Scientist: A serine sits at the start of a helix in our target, a bacterial acyl carrier protein, beside a hydrophobic patch and a loop bearing acidic residues. The binder is a nanobody, and numbering runs sequentially along each chain rather than by an antibody scheme.

The target is: MSEAAVSTLIPDIKEILAQHGRFPVENLSGADDLYNAGLTSLATVAVMLALEDKFNVEFPDTMIGRRTFRSMESIAEAITQLAA

The starting binder is: QVQLVESGGGLVQAGGSLRLSCAASGSDGPIDVMGWYRQAPGKQRELVAAIDTDGDTLYADSVKGRFTISRGNAKNTVYLQMNSLSVEDTAVYYCAAFFPDDDDDDDDDEPNIYWGQGTQVTVSS

Co-folded model of the target and the binder:
């Protein structure tokens, strides 16, 4: 996996989390646990839809869960896998 | 385990309305997020609407202003009021329940989504 590809996505993912996540994201790093930071179940769905629209991907059932949305890095990895 | 039963689908003329219902059973308490997905022939399943126990809602852009999701008093029943239907709304509609329970086992990421059997909505021109 390219480190550069993941790091390229983080700013866009952080912006989507700020717009749709309903919790403070300004001081989070890419590895920080988003659910510990305040991400809710409904906000996860909202973030997922915004990510699908932004990156033109669709999350399969097997990715719709806490592991995929645990951090900005795990989200970026999922998007990279889906866009490949 | 959670079981979801949809009802209310059918055939309707373009411009018409339908109301879908979904009842969940097998949960010890309120299901945090419930919603509706739909899948048209040859297409991927897409989210239509979702609602949490506080009544906050989420809609796909394609249905905003036409569809309304609501939650019954028991909170494990959800409804989808679909107005101004068009042929593009033709699909199988699936009730969904999200159980994003915290799992202390951090090497396993269990699926947190349950589906109903689906109810057909067909909009004729």
């Amino acid at each position: 996996m390219s480190e550069a590809a993941v790091s390229t996505l983080i700013p866009d993912i952080k912006e989507i989390l700020a717009q749709h996540g309903r919790f403070p994201v300004e001081n989070l790093s890419g590895a920080d646990d988003l659910y510990n930071a305040g991400l809710t179940s409904l906000a996860t769905v909202a973030v997922m839809l915004a990510l699908e629209d932004k990156f033109n991907v669709e999350f399969p059932d097997t990715m719709i869960g806490r592991r995929t949305f645990r951090s900005m890095e795990s989200i970026a990895e999922a998007i990279t896998q889906l866009a490949a | 385990q959670v079981q979801l039963v949809e009802s209310g689908g059918g055939l309707v003329q373009a411009g018409g309305s339908l109301r879908l219902s979904c009842a969940a059973s097998g949960s010890d308490g309120p299901i945090d997020v419930m919603g509706w997905y739909r899948q048209a022939p040859g297409k991927q399943r897409e989210l239509v609407a979702a609602i949490d126990t506080d009544g906050d809602t989420l809609y796909a852009d394609s249905v905003k202003g036409r569809f309304t999701i609501s939650r019954g008093n028991a909170k494990n029943t959800v409804y989808l009021q679909m107005n101004s239907l068009s042929v593009e709304d033709t699909a199988v509609y699936y009730c969904a329940a999200f159980f994003p329970d915290d799992d202390d086992d951090d090497d396993d990421d269990e699926p947190n989504i349950y589906w109903g059997q689906g109810t057909q909505v067909t909009v004729s021109s």

Colleague: All structures and binding outcomes here are computed, not measured. Every swap is in the binder, and each trial builds on the running best.

Scientist: The first trial is D102W, at a CDR3 aspartate with no stable target contact. Does it reduce the binder's affinity?

Colleague: No, predicted affinity seems steady, so the starting design stays. The tryptophan lies against the target's Thr44, Gly65 and Arg66, but covering that surface apparently brings little net gain.

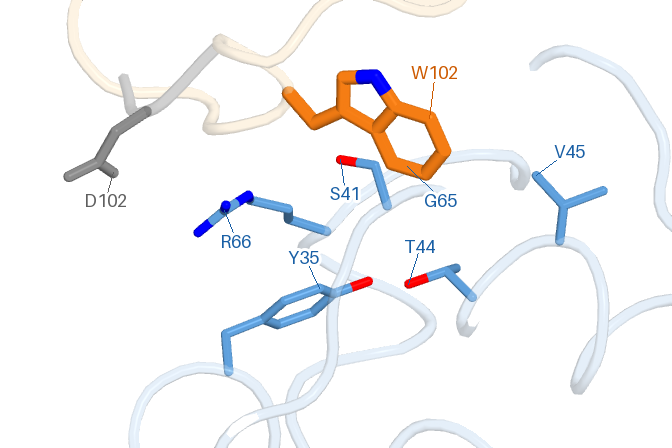
D102W is shown near target Thr44, Gly65 and Arg66, with the old side chain gray, the new one orange and target residues blue. In every panel, a dashed line is a polar contact in that particular model; a bond that most other predictions lack is treated as absent in the text.

Scientist: Next door, Asp103 grazes the target's Arg66. If you tried D103W, what would you anticipate?

Colleague: Essentially no change in predicted binding, and the swap is dropped. Tryptophan also only grazes Arg66, so its large ring seems to go unused.

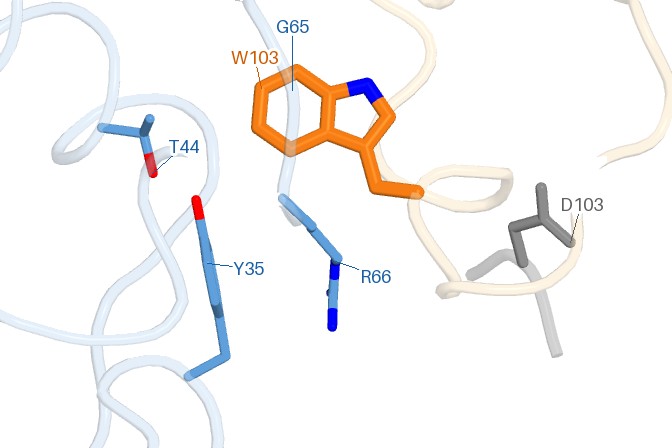
D103W is shown with target Tyr35, Thr44, Gly65 and Arg66.

Scientist: Val33 in CDR1 rests on the target's Ser41 and Leu42, while Asp103 and Asp109 in CDR3 brush target Arg66 and Arg67, respectively. Claim: the V33H, D103Y, D109Q variant and the running best bind about equally. True or false?

Colleague: False; the variant is predicted to bind worse. His33 keeps valine's contacts and hydrogen-bonds to Ser41, Tyr103 leans on Arg66, and Gln109 has no lasting partner. However, the framework's Arg45 loses its salt bridge to target Asp61, which may outweigh the additions.

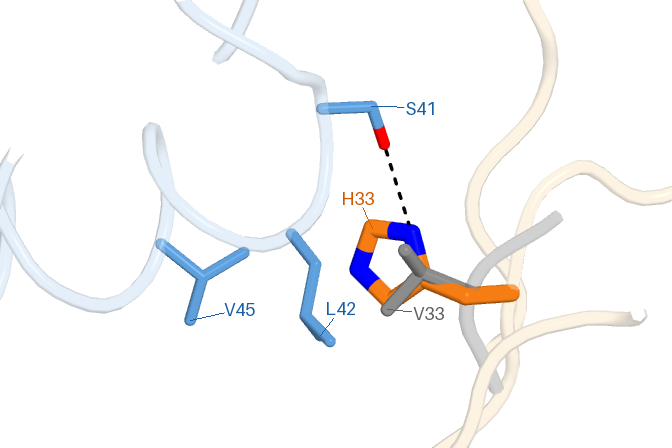
V33H is shown with target Ser41, Leu42 and Val45.

Scientist: Asp56 in CDR2 skims the target's Leu42, while Asp28 in CDR1 and Asp102 lack stable contacts. With D28I, D56N and D102P, does the binder become less sticky?

Colleague: No, it is modelled as about equally sticky, and nothing is kept. Asn56 still skims Leu42 and the other two remain unengaged, so these side chains probably contribute little.

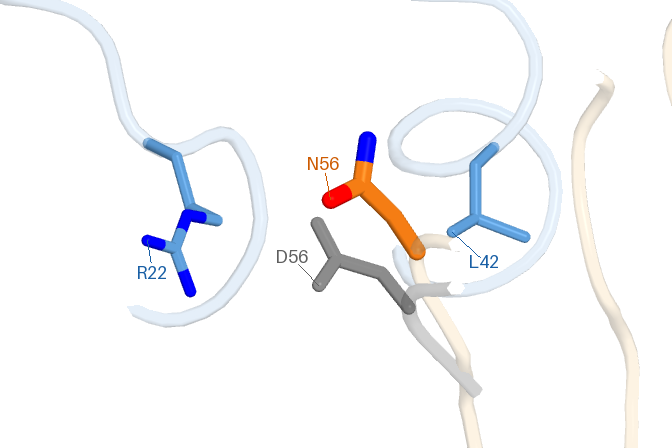
D56N is shown with target Arg22 and Leu42.

Scientist: Binder Val33 and CDR2's Asp52 both press on the target's Leu42, while Asp102 is free. What is the expected outcome of V33N, D52F and D102Y?

Colleague: Probably greatly diminished binding. No reliable pose emerges, so there are no new contacts to read. A polar residue at 33 or a bulky ring at 52 may disturb the fit around Leu42, but neither is tested alone.

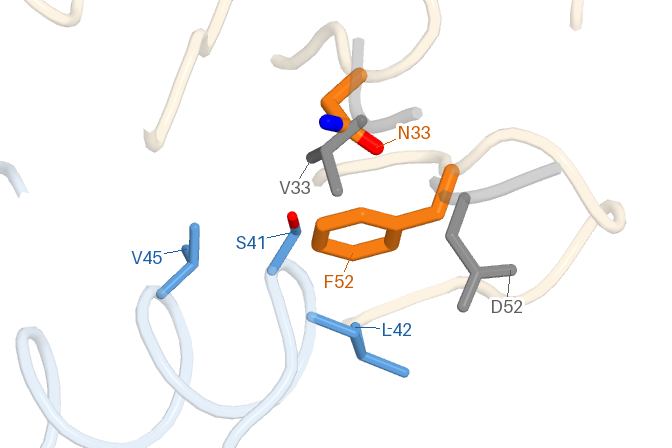
D52F and V33N are shown with target Ser41, Leu42 and Val45.

Scientist: Pro100 in CDR3 sits on the target's Ser41, at the patch that binder Val33 contacts and Asp56 skims. Do V33R, D56Y and P100H reduce affinity?

Colleague: Yes, predicted affinity seems to fall sharply, and the binder cannot be placed with confidence. A long, charged arginine may fit poorly where compact valine meets Leu42, though the other swaps could share the blame.

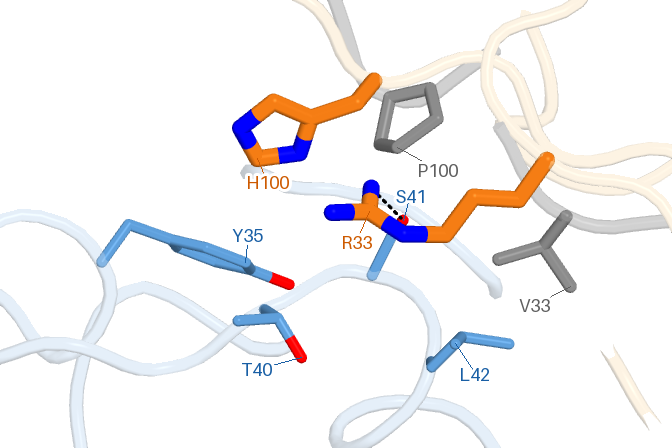
V33R and P100H are shown with target Tyr35, Thr40, Ser41 and Leu42.

Scientist: Ala50 and Ile51 in CDR2 hardly reach the target's Leu42, and Asp102 has no partner. What would you anticipate from A50M, I51W and D102E?

Colleague: A predicted decline. Met50 meets target Leu42 and Val45, Trp51 makes no stable contact, and Glu102 brushes target Arg66. The pose shifts, adding some packing but breaking framework contacts with target Val45, Glu58 and Asp61. The extra bulk may seat the binder less well.

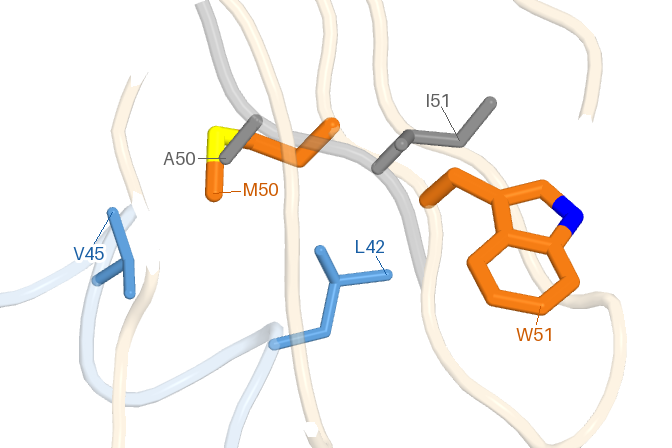
A50M and I51W are shown with target Leu42 and Val45.

Scientist: Take Ala50 again, just reaching target Leu42, with the unengaged Asp102 and Asp106 of CDR3. Claim: the A50L, D102H, D106N variant binds about as well as the running best. True or false?

Colleague: True, about equally in the prediction, so the starting design remains. Leu50 contacts target Leu42 and Val45, while the other two stay free. The pose moves, and CDR3 gains contacts with target Gly65 and Arg66 as the framework loses Val45 and Glu58, perhaps an even trade.

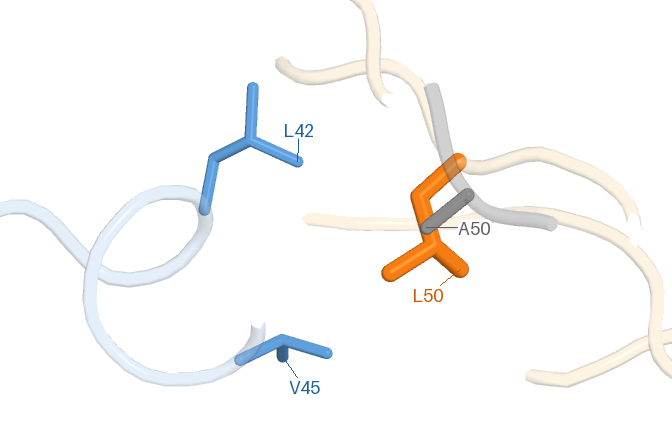
A50L is shown with target Leu42 and Val45.

Scientist: In CDR3, Asp102 and Asp107 hold nothing, and Asp108 grazes the target's Arg67. With D102E, D107T and D108I, does the binder become less sticky?

Colleague: No, it is predicted to be about as sticky, and the swaps are left behind. Glu102 and Ile108 only brush target Arg66 and Arg67, and Thr107 is free, so they seem too peripheral to matter.

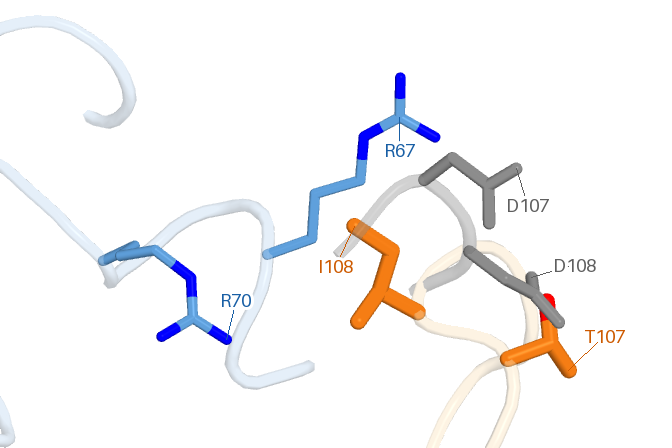
D108I and D107T are shown with target Arg67 and Arg70.

Scientist: Ile113, near the end of CDR3, has no stable target contact. What is the expected outcome of I113R?

Colleague: Probably much improved binding, and this becomes the running best. Arg113 forms a salt bridge and a backbone-to-backbone hydrogen bond with target Asp61, hydrogen-bonds to the backbone of target Phe59 and lies against Ile64. The pose shifts, bringing binder Pro111 and Asn112 onto that loop, while some framework contacts go, including Arg45's salt bridge. Arginine likely suits the loop because it combines a long stem for packing with a positive, hydrogen-bonding tip.

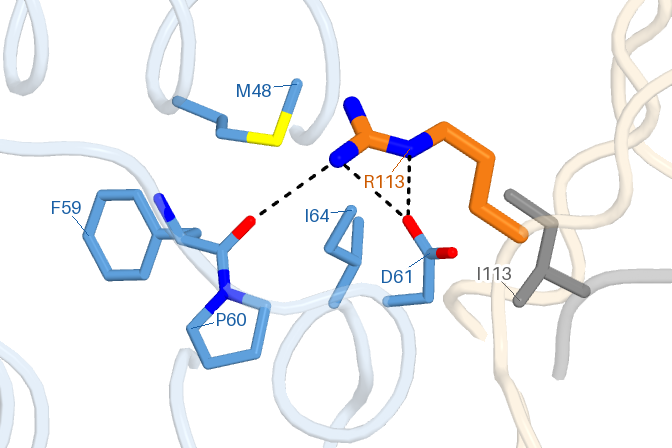
I113R is shown with target Phe59, Asp61 and Ile64.

Scientist: In this pose, CDR3's Asp104 rests against the target's Arg67. Does D104N reduce affinity?

Colleague: No, computed affinity seems steady, and the running best stays. Asn104 has no lasting contact, which suggests the old one is worth little here.

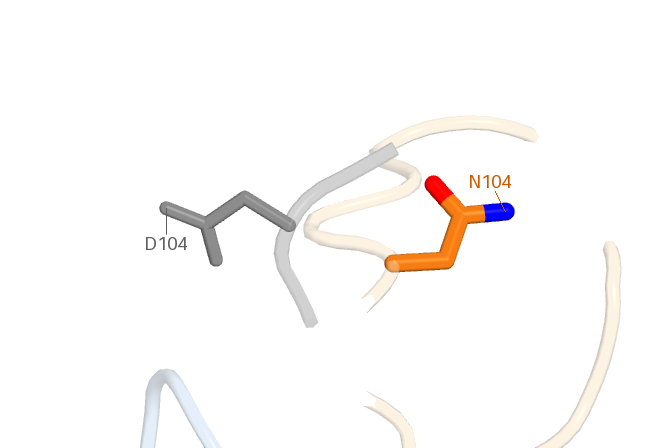
D104N is shown with no target residue close enough to draw.

Scientist: Asn112 in CDR3 touches the target's Ile64 and bonds backbone to backbone with its Asp61. If you tried N112Y, what would you anticipate?

Colleague: A decline in predicted binding. Tyr112 keeps the backbone bond and spreads over target Thr62, Ile64 and Gly65, so the contacts do not explain the loss.

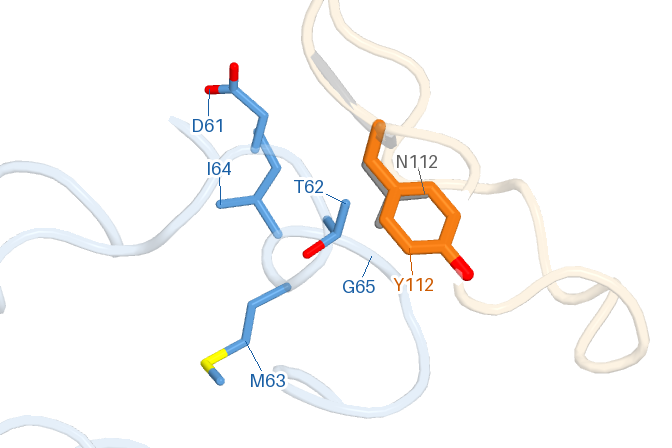
N112Y is shown with target Asp61, Thr62, Ile64 and Gly65.

Scientist: Binder Pro100 now touches target Ser41 and Thr44 and shares a backbone hydrogen bond with Arg66. Binder Asp101 forms a salt bridge with that arginine, and Asp102 grazes it. Claim: P100I, D101Y and D102V leave binding about equal. True or false?

Colleague: False; the variant is predicted to bind better, and all three carry forward. Ile100 keeps proline's contacts and adds target Tyr35 and Ile64. Tyr101 only brushes Arg66, Val102 is free, and binder Asn112 gains a hydrogen bond to the backbone of target Gly65. Broader hydrophobic packing may repay the lost salt bridge, but no single swap can take the credit.

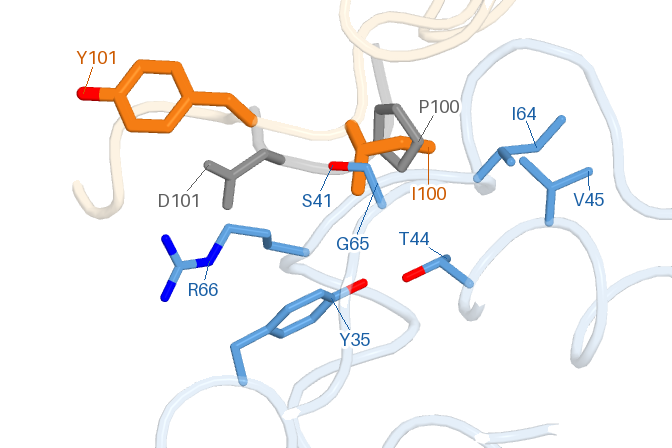
P100I and D101Y are shown with target Tyr35, Ser41, Thr44, Ile64 and Arg66.

Scientist: In CDR3, Asp104 now forms a salt bridge with target Arg70, Asp108 is free, and Glu110 skims target Thr62. With D104N, D108P and E110L, does the binder become less sticky?

Colleague: No, it is modelled as stickier and becomes the running best. Asn104 hydrogen-bonds to target Arg67 and the backbone of Thr62. Pro108 grazes both, and Leu110 skims Thr62. Since D104N alone is neutral in the earlier trial, its new bonds may depend on the surrounding swaps shaping the loop.

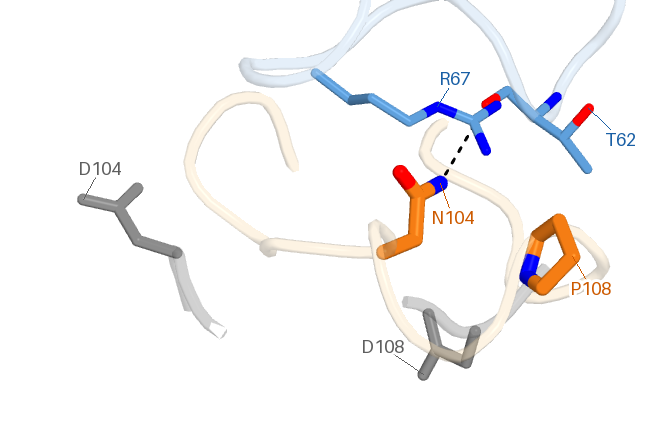
D104N and D108P are shown with target Thr62 and Arg67.

Scientist: Leu58 in CDR2 rests on target Leu42 and Ala46, binder Asp109 brushes target Thr62, and Arg113 holds target Phe59, Asp61 and Ile64. What is the expected outcome of L58P, D109Y and R113G?

Colleague: Probably severely diminished binding, with no trustworthy pose. Glycine removes the side chain that pairs with Asp61, and proline may distort the backbone at 58, but their effects cannot be separated here.

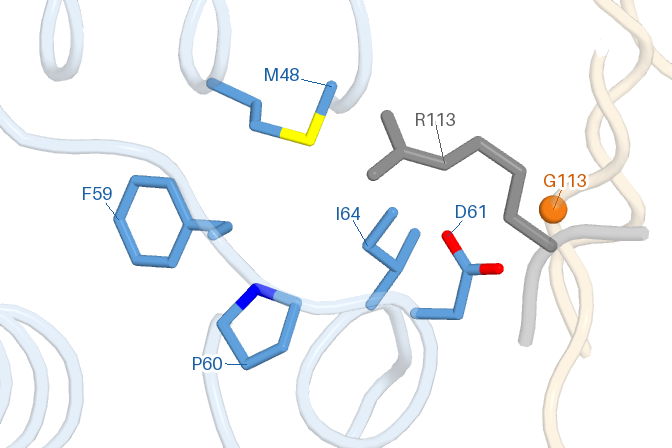
R113G is shown with target Phe59, Asp61 and Ile64.

Scientist: Does R113I alone, replacing that same partner of target Phe59, Asp61 and Ile64, reduce affinity?

Colleague: Yes, predicted affinity seems to drop steeply. Isoleucine still touches Asp61 and Ile64, but the salt bridge and hydrogen bonds vanish, as do some contacts elsewhere with target Ser41, Leu42 and Val45. Packing alone apparently cannot replace arginine's polar bonds.

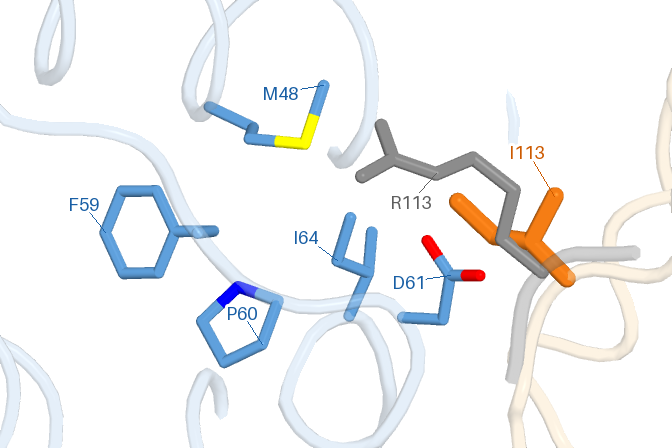
R113I is shown with target Met48, Phe59, Asp61 and Ile64.

Scientist: Binder Asn112 now bonds to the backbone of target Asp61, Ile64 and Gly65, on the loop that Arg113 holds and Asp109 brushes. What would you anticipate from D109Y, N112M and R113V?

Colleague: A predicted decline. Tyr109 only brushes target Thr62. Met112 lies against Thr62 and Ile64 but keeps just the hydrogen bond to Asp61, and Val113 offers only packing on Asp61 and Ile64. The missing polar bonds are a plausible cause.

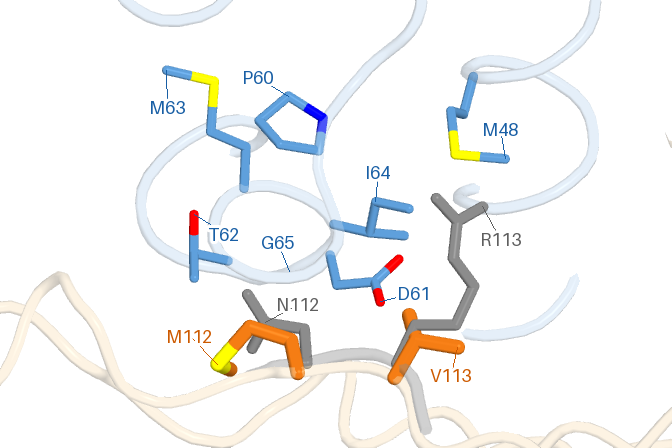
N112M and R113V are shown with target Asp61, Thr62, Ile64 and Gly65.

Scientist: Binder Ala50 still hardly reaches target Leu42. Claim: the A50L variant and the running best bind about equally. True or false?

Colleague: False; it is predicted to bind worse and is set aside. Leu50 reaches target Leu42 and Val45, but binder Leu58 loses Leu42. Bulk here seems to trade one contact for another, breaking even in the earlier leucine combination but costing something in this setting.

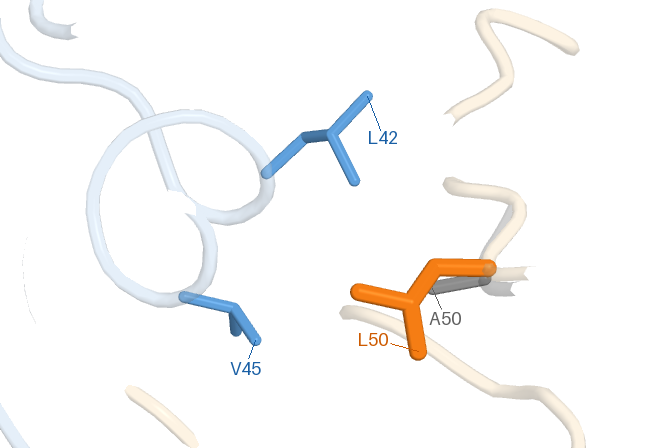
A50L is shown beside target Leu42 and Val45.

Scientist: Which design is best overall?

Colleague: The one carrying P100I, D101Y, D102V, D104N, D108P, E110L and I113R. It is predicted to bind far better than the start, with a confidently modelled interface.

Its sequence is: QVQLVESGGGLVQAGGSLRLSCAASGSDGPIDVMGWYRQAPGKQRELVAAIDTDGDTLYADSVKGRFTISRGNAKNTVYLQMNSLSVEDTAVYYCAAFFIYVDNDDDPDLPNRYWGQGTQVTVSS

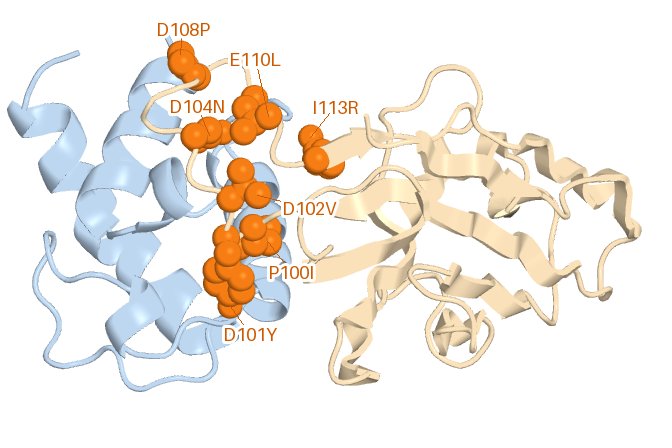
The final complex is shown with the target pale blue, the binder pale orange and side chains that differ from the start as orange spheres.

Scientist: So what does this target want from a binder?

Colleague: The predictions most clearly favor arginine at binder position 113, pairing with target Asp61 and reaching the backbone of Phe59. Beside it they favor Asn112, whose small amide can bond to the same loop's backbone, while binder Trp115 also hydrogen-bonds to Asp61.

The target's hydrophobic patch of Leu42, Val45, Ala46 and Leu49 is met by the binder's nonpolar Val33, Leu47, Leu58 and Phe98. A branched Ile100 and an aromatic Tyr101 cover target Tyr35 and Ser41 in the final model, and a polar Asn104 links target Thr62 and Arg67, though these three are supported only as parts of combinations.

The predictions argue against replacing binder Arg113 or Asn112 with hydrophobic residues, against enlarging Ala50 and, less directly, against polar or charged replacements for Val33. They also give no reason to add bulk just to touch more of the target, since extra contacts repeatedly come without better predicted binding.